# A nanobody against a helical patch of a Porphyromonas DUF1858 protein

An exposed isoleucine marked this site on the DUF1858 domain-containing protein from Porphyromonas. It projected from a helix to meet both the framework and CDR2 of a nanobody. All complexes described here were modeled, and the binding outcomes are predictions drawn from them, with nothing measured.

Target sequence: MTDTTPLLITPETKVGTMLDRYPELIDTLVSLSDRYRNLTNPILRKSVAPRTPLKLAAQMGGVDLALLVNTLRQAVGQPLLDLPK

Starting nanobody: EVQLVESGGGVVQPGGSLRLSCAASGFTFSSYNMYWYRQAAGIERELIASISPEGETHYVDSVKGRFTISRDNSENTMYLQMNSLRAEDTGLYYCAKVPGEDLLLLPLFFPEGLVWGQGTLVTVSS

Backbone model:
């Protein structure tokens, strides 16, 4: 259980931590890039996703960082961030 | 200079067993997570098992309980023991590692960017 504390979604948030707290966001990620479909593999979800900040996930998935972070924040009801492009 | 060489593939009947080996050279094997992938015809390579430097293992559900990944760091070799083989296990089996010691998320996004062996063919006759 990793969800006893509010988790703010920022460029530094680890993908694994975020998906543990908000499992529904996997569909949001895949909608932004097919490359995130690899997160449905439990080995990658458990072994590498906990070490991956969203800023790296954006780079590797070819998704704009501000779009990635703010789409995820909107999906869970967090205010949008003013992030540089 | 970095090389991974798979061996041990073959033709086997359903219910049978095979043991695959991945011989590693050109890097500090004992410091790396190691991975087994498989590829059936017409399908993308699938990550099926992983093992950490300390020996912790993870499996996808389709092979859990039937396949066992292991490593012998003194021999620079990783193994995959495959039991209770099924027709759907047919394919090319590859060992892989990430390039460099940082745990970049190449397996997560760019499986083609991993360091791969040549593959060893496993055929389970139906």
């Amino acid at each position: 259980m990793t969800d006893t504390t509010p988790l703010l979604i920022t460029p530094e948030t680890k993908v694994g931590t975020m998906l543990d707290r908000y499992p529904e966001l996997i569909d949001t990620l895949v909608s932004l890039s097919d490359r995130y479909r690899n997160l449905t593999n439990p080995i990658l979800r458990k072994s590498v996703a906990p070490r991956t900040p969203l800023k790296l996930a954006a780079q590797m998935g070819g998704v704009d960082l501000a779009l990635l972070v703010n789409t995820l924040r909107q999906a869970v009801g967090q205010p949008l961030l003013d992030l540089p492009k | 200079e970095v090389q991974l060489v798979e061996s041990g593939g073959g033709v086997v009947q359903p219910g049978g067993s095979l043991r695959l080996s991945c011989a590693a050279s050109g890097f500090t094997f004992s410091s790396y997570n190691m991975y087994w992938y498989r590829q059936a015809a017409g399908i993308e390579r699938e990550l099926i098992a992983s093992i950490s430097p300390e020996g912790e293992t993870h499996y996808v559900d389709s092979v859990k309980g039937r396949f066992t990944i292991s490593r012998d760091n003194s021999e620079n070799t990783m193994y995959l023991q495959m039991n209770s083989l099924r027709a759907e296990d047919t394919g090319l089996y590859y060992c892989a590692k990430v390039p460099g010691e940082d745990l970049l998320l190449l397996p997560l996004f760019f499986p083609e960017g991993l360091v791969w062996g040549q593959g060893t063919l496993v055929t389970v006759s139906s």

Numbering is sequential along each chain and follows no antibody scheme. At the start, binder L47, S50 and H58 surrounded that isoleucine, target I43. In CDR3, L105 lay against target T52, while L108, F109 and F110 covered a patch including target Y36, L39 and M60. Each candidate was made from, and compared with, the best design so far, called the parent sequence.

## CDR1 and the center of CDR3

The paired N33R and F109G substitutions reduced predicted affinity for the target. Binder N33 had no stable contact, whereas F109 rested on target Y36, A57 and M60 and made a backbone hydrogen bond to target R35. The candidate could not be placed reliably. Losing the aromatic ring was the likelier cause, though the mutations were not separated.

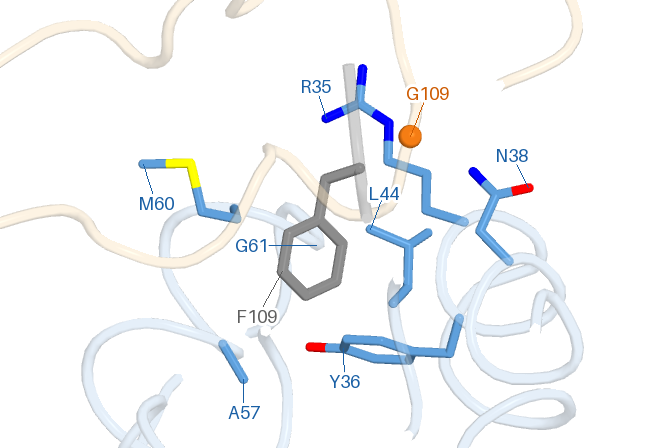
F109G is shown with the old side chain in gray, the new residue in orange, and target residues including Y36, A57 and M60 in blue. Here and below, any dashes link polar atoms that lie close in one sampled model; only those that persist from model to model count as bonds in the text.

The binder was altered by Y35N in CDR1, and its predicted grip loosened. Binder Y35 had no lasting contact with the target and the candidate's pose was uncertain, so contacts did not explain the result.

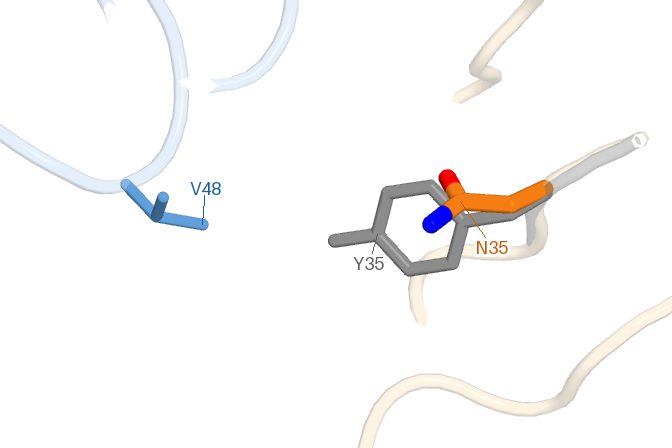
Y35N is laid onto the parent's pose near target V48.

Predicted binding after L108I deteriorated. The leucine had nestled against target N38, L39 and L44, with a backbone hydrogen bond to N38. No dependable pose emerged for isoleucine, which is similarly hydrophobic but branches closer to the backbone, suggesting that shape mattered here.

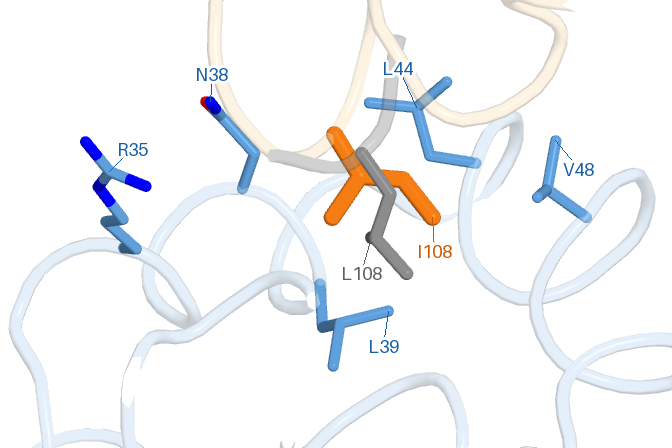
L108I is shown with target N38, L39, L44 and V48.

Computed binding strength for the F109P candidate seemed lower than for the parent sequence. Its placement was unresolved, but proline lacks the reach of the ring that had covered target Y36, A57 and M60. It also constrains the backbone, which may have disturbed the hydrogen bond to target R35.

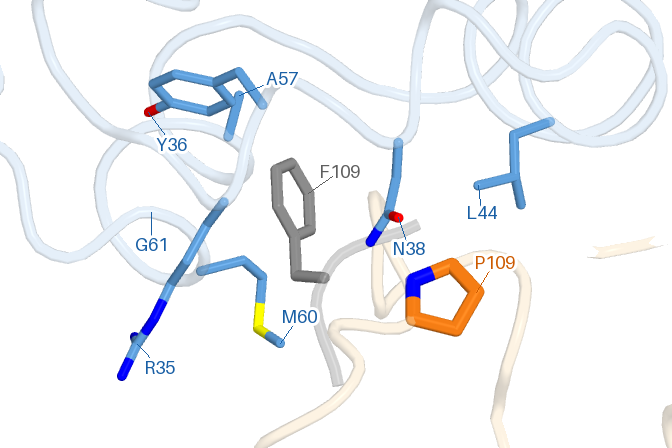
F109P is shown with target R35, Y36, A57 and M60.

The F109Y substitution reduced predicted affinity and left the binding mode in doubt. Tyrosine keeps the ring and adds a hydroxyl, which may have been too bulky or too polar for the surface formed by target Y36, A57 and M60. The starting nanobody remained the parent sequence.

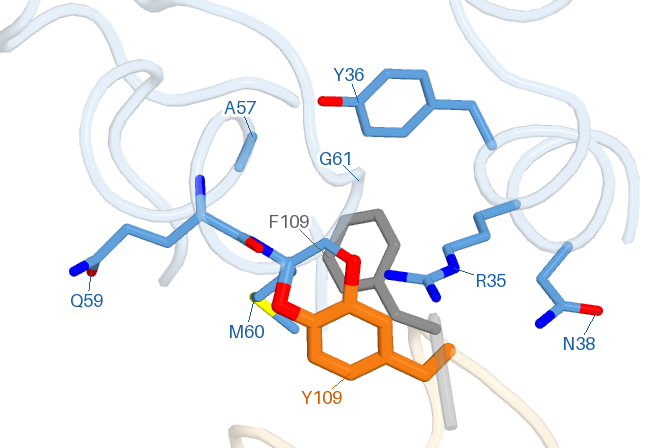
F109Y is shown with target Y36, A57, Q59 and M60.

## CDR2 beside target I43

The binder was altered by H58K, and its predicted grip tightened. Histidine had touched only target I43, while lysine kept that contact and also reached target S47. Its long, flexible chain probably let it lie along the isoleucine and extend toward the polar serine a helical turn away. H58K was carried forward.

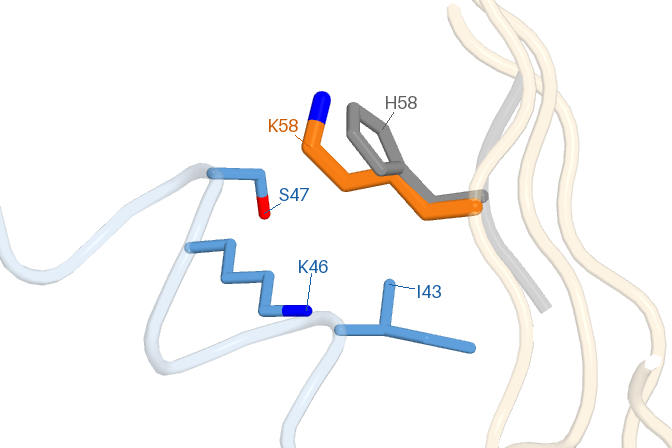
H58K is shown with target I43, K46 and S47.

## The hydrophobic stretch of CDR3

Predicted binding after F110Q deteriorated sharply. The phenylalanine had lain against target R35 and M60, whose long side chains suit a flat aromatic face. Glutamine gave no trustworthy pose, and its polar amide was presumably a poor replacement for that surface.

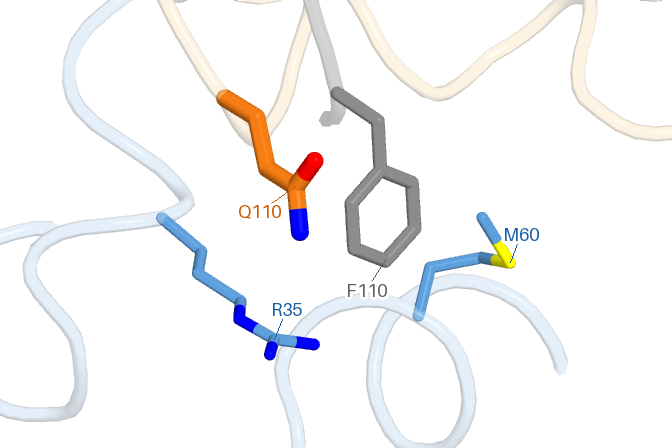
F110Q is shown with target R35 and M60.

Computed binding strength for the candidate with L104F and L108Q seemed far lower than for the parent sequence. Binder L104 had touched target R51, and L108 had sat among target N38, L39, L44 and V48. The new complex was poorly defined. A polar amide in that largely nonpolar setting was a plausible cause, but the added bulk at position 104 could have contributed.

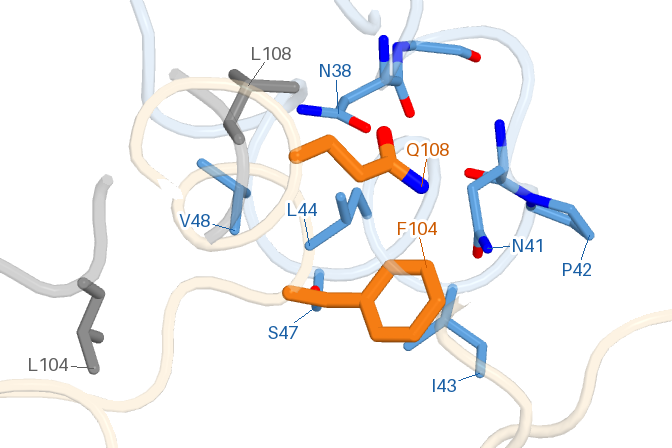
L104F and L108Q are laid onto the parent's pose near target N38, L39, L44 and V48.

The F109Y substitution, now made alongside K58, again reduced predicted affinity. In this parent sequence, F109 contacted target T52 as well as Y36, A57 and M60. The tyrosine candidate had no settled pose, consistent with a site that accommodated the hydroxyl poorly in either background.

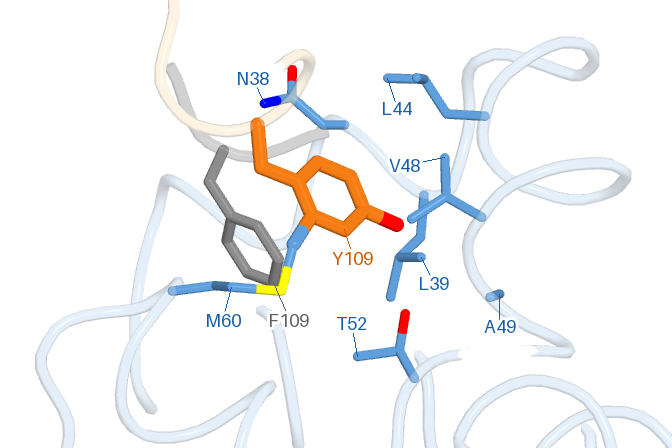
F109Y is shown with target V48, A49, T52 and M60.

The binder was altered by F110G, and its predicted grip loosened greatly. Glycine removed the side chain that had met target R35 and M60, and no clear docking arrangement remained. Together with the glutamine result, this pointed to a need for the ring, although extra loop flexibility may also have hurt.

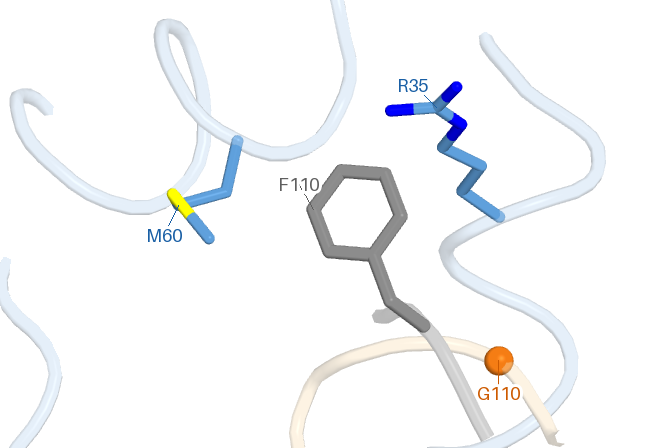
F110G is laid onto the parent's pose beside target R35 and M60.

Predicted binding after L108T deteriorated severely. Threonine is shorter and more polar than leucine and, like isoleucine, branches near the backbone. It probably could not fill the space among target N38, L39, L44 and V48, though the model was too uncertain to show this.

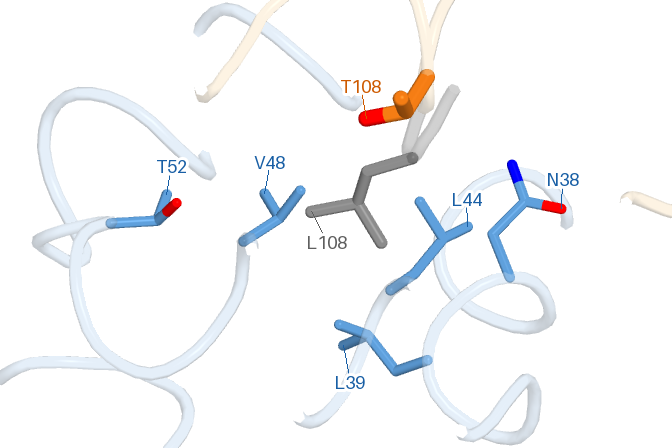
L108T is shown with target N38, L39, L44 and V48.

Computed binding strength for the candidate with P107H and P111S seemed lower than for the parent sequence. Binder P107 had only grazed target N38 and L44, and P111 had brushed N38. Such light contacts explained little, and the new pose was unreliable. One or both prolines may have held the intervening hydrophobic residues in shape.

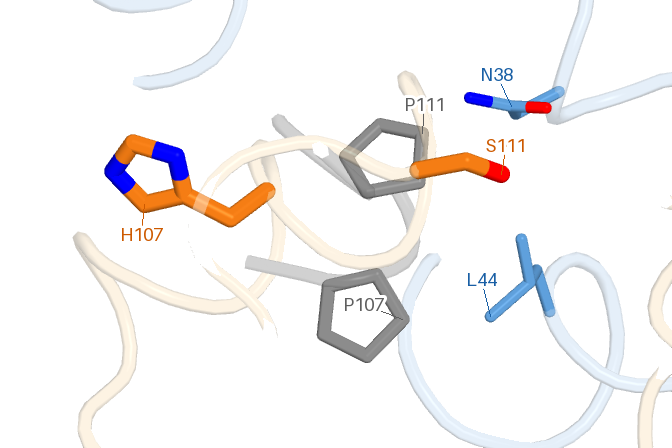
P107H and P111S are laid onto the parent's pose near target N38 and L44.

## CDR2 and the length of CDR3

The S50L substitution in CDR2 greatly reduced predicted affinity. Serine had made only glancing contact with target I43, which binder L47 and K58 already flanked. Leucine may have crowded this junction, but there was no firm pose to confirm a clash.

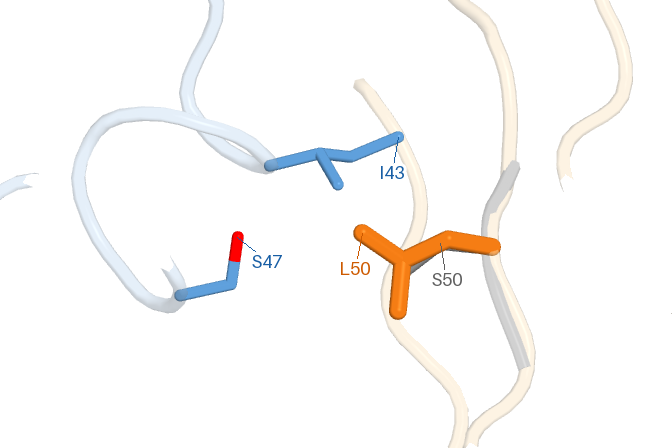
S50L is laid onto the parent's pose near target I43 and S47.

The binder was altered by L105D and F110Y, and its predicted grip loosened. L105 had leaned on target V48 and L56, and F110 on target R35 and M60. The candidate's orientation was unclear. Either a charge beside nonpolar residues or a hydroxyl on the ring could have been responsible.

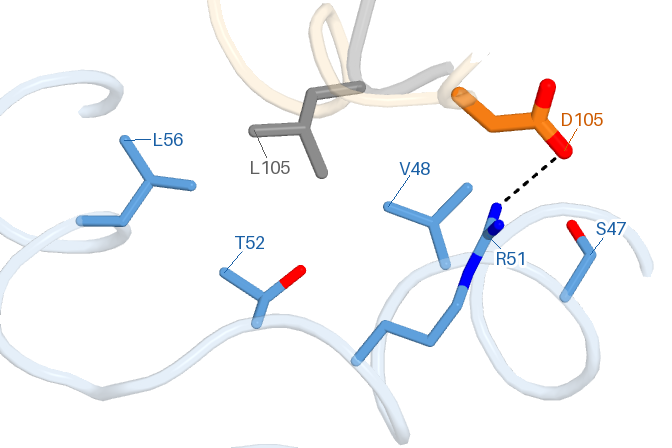
L105D is shown with target V48, R51, T52 and L56.

Predicted binding after L108I, repeated in the parent sequence carrying K58, deteriorated steeply. Here the leucine had reached target V48 in addition to N38, L39 and L44. Isoleucine again yielded no convincing complex, supporting the inference that hydrophobicity alone was insufficient.

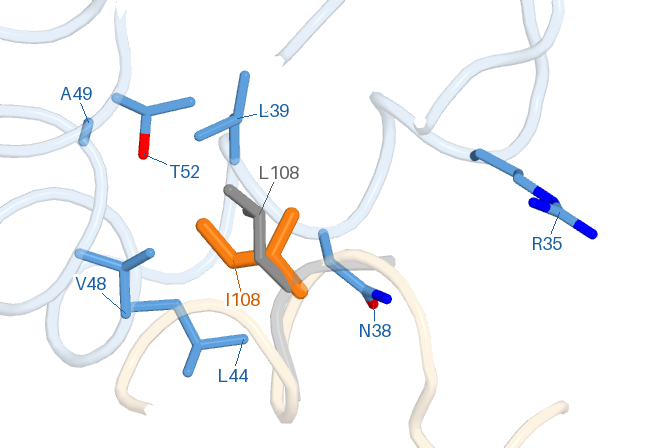
L108I is shown with target N38, L39, L44, V48 and T52.

Computed binding strength for the candidate with P53S and L105Y seemed far higher than for the parent sequence. Binder position 53, in CDR2, had no persistent contact before or after. At position 105, leucine had touched target V48 and L56, whereas tyrosine met L56 and M60. Nearby, packing against target L44 passed from binder L108 to P107.

The larger ring may have suited the methionine and shifted the loop, but an indirect effect of P53S could not be excluded. Both mutations were carried forward.

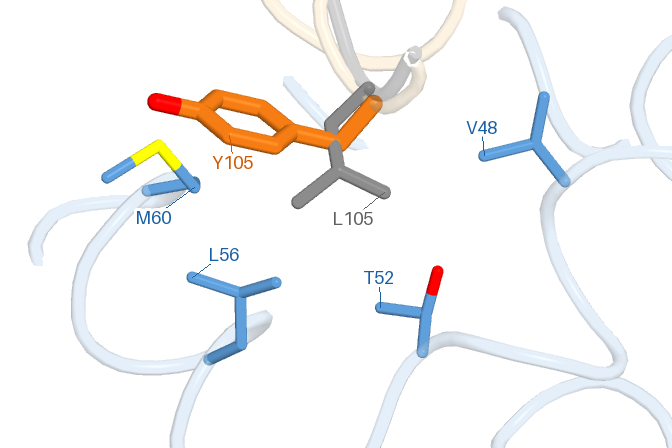
L105Y is shown with target V48, T52, L56 and M60.

## The CDR3 phenylalanines and their flanks

The G113S substitution enhanced predicted affinity for the target. Neither residue made a sustained target contact, so the interface offered no direct explanation. Serine allows fewer backbone conformations than glycine and may have steadied CDR3. G113S joined the parent sequence.

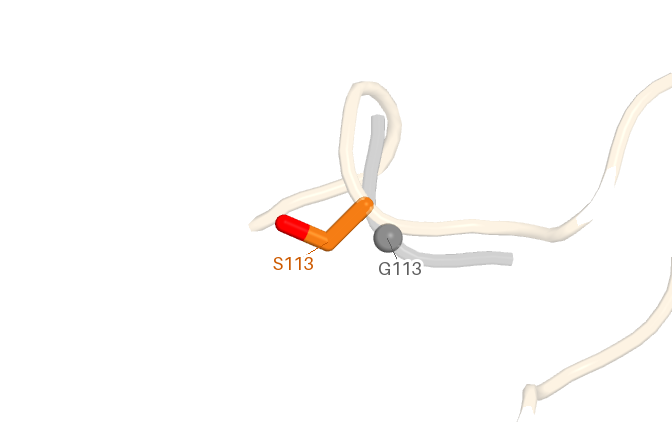
G113S is shown with no target residue close enough to be drawn.

The binder was altered by F110Y and P111D, and its predicted grip loosened greatly. F110 had packed against target R35 and M60, while P111 had skimmed target R37 and N38. The candidate could not be positioned with confidence, and the effects of the added hydroxyl, the new charge and the lost proline could not be told apart.

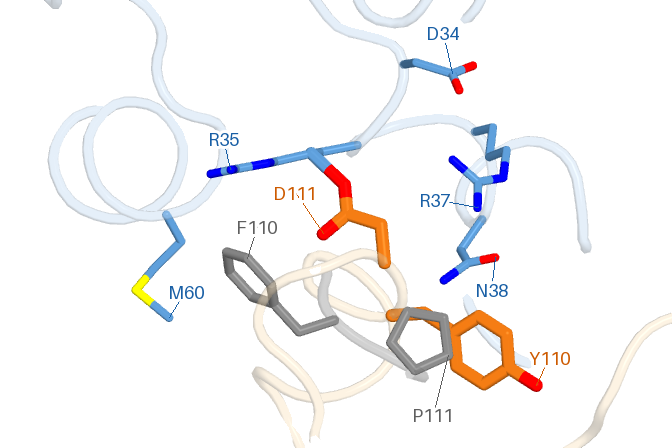
F110Y and P111D are shown with target D34, R35, R37, N38 and M60.

Predicted binding after L104W and F109W deteriorated sharply. Binder L104 had just reached target V48, whereas W104 lay on target S47. W109 kept the backbone hydrogen bond to target R35 and the packing on Y36 and M60. It lost target T52 and A57, instead touching R35, N38, L39 and V48 and hydrogen bonding to the M60 backbone.

Elsewhere, binder E44 lost its salt bridge to target R37, binder L47 its packing on target N41, and binder K58 its contact with target S47. One or both tryptophans may have tilted the nanobody, gaining local contacts at the expense of the wider interface. Neither was kept.

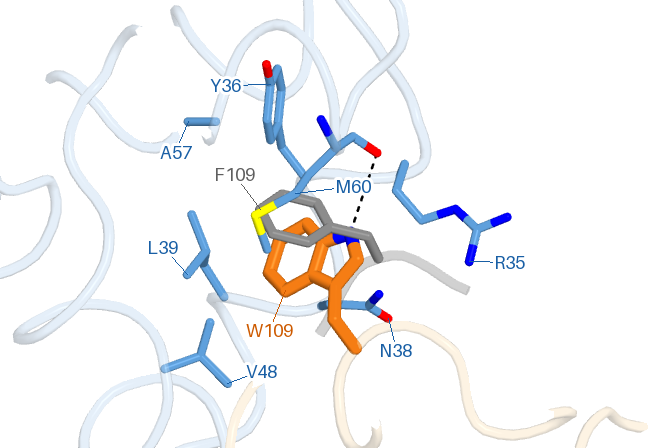
F109W is shown with target R35, Y36, N38, L39, V48 and M60.

## The whole interface

The best design carried P53S, H58K, L105Y and G113S. It was predicted to bind far better than the starting nanobody, and its interface was modeled with confidence.

Final nanobody: EVQLVESGGGVVQPGGSLRLSCAASGFTFSSYNMYWYRQAAGIERELIASISSEGETKYVDSVKGRFTISRDNSENTMYLQMNSLRAEDTGLYYCAKVPGEDLLYLPLFFPESLVWGQGTLVTVSS

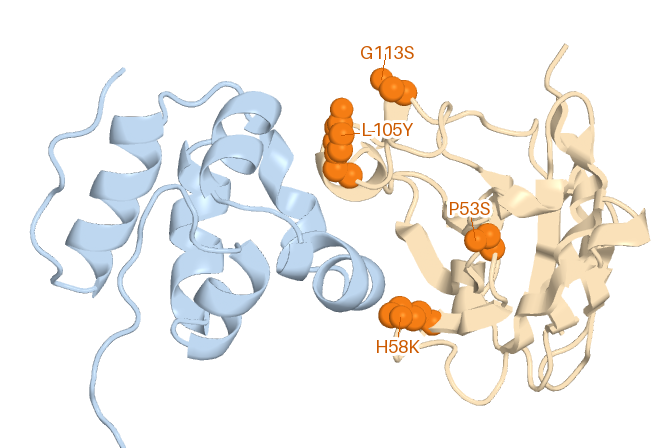
The whole final complex is shown with the target in pale blue, the binder in pale orange, and side chains that differ from the start as orange spheres.

The predictions favored a closely fitted hydrophobic core in CDR3. This meant leucine at 108 against target N38, L39 and V48, phenylalanine at 109 against target Y36, T52, A57 and M60, and phenylalanine at 110 against target R35 and M60. Backbone hydrogen bonds tied L108 and F109 to target N38 and R35, respectively.

Around that core, they favored lysine at 58 spanning target I43 and S47, serine at 113, and tyrosine at 105 beside target M60, tested only together with serine at 53. Framework L47 and V60 covered the target from N41 to L44, and binder E44 and E112 formed salt bridges with target R37 and R35, respectively. Binder K64 sat near the like charge of target K46. None of these framework or salt-bridging positions was varied.

The predictions argued against polar or beta-branched residues at 108, proline or tyrosine at 109, loss of the ring at 110, leucine's bulk at 50, and asparagine in place of binder Y35. Paired mutations gave less direct warnings about aromatics at 104, aspartate at 105, glycine or tryptophan at 109, tyrosine at 110, and replacing P107 or P111. Overall, the models favored keeping L108, F109 and F110 intact and making changes around them.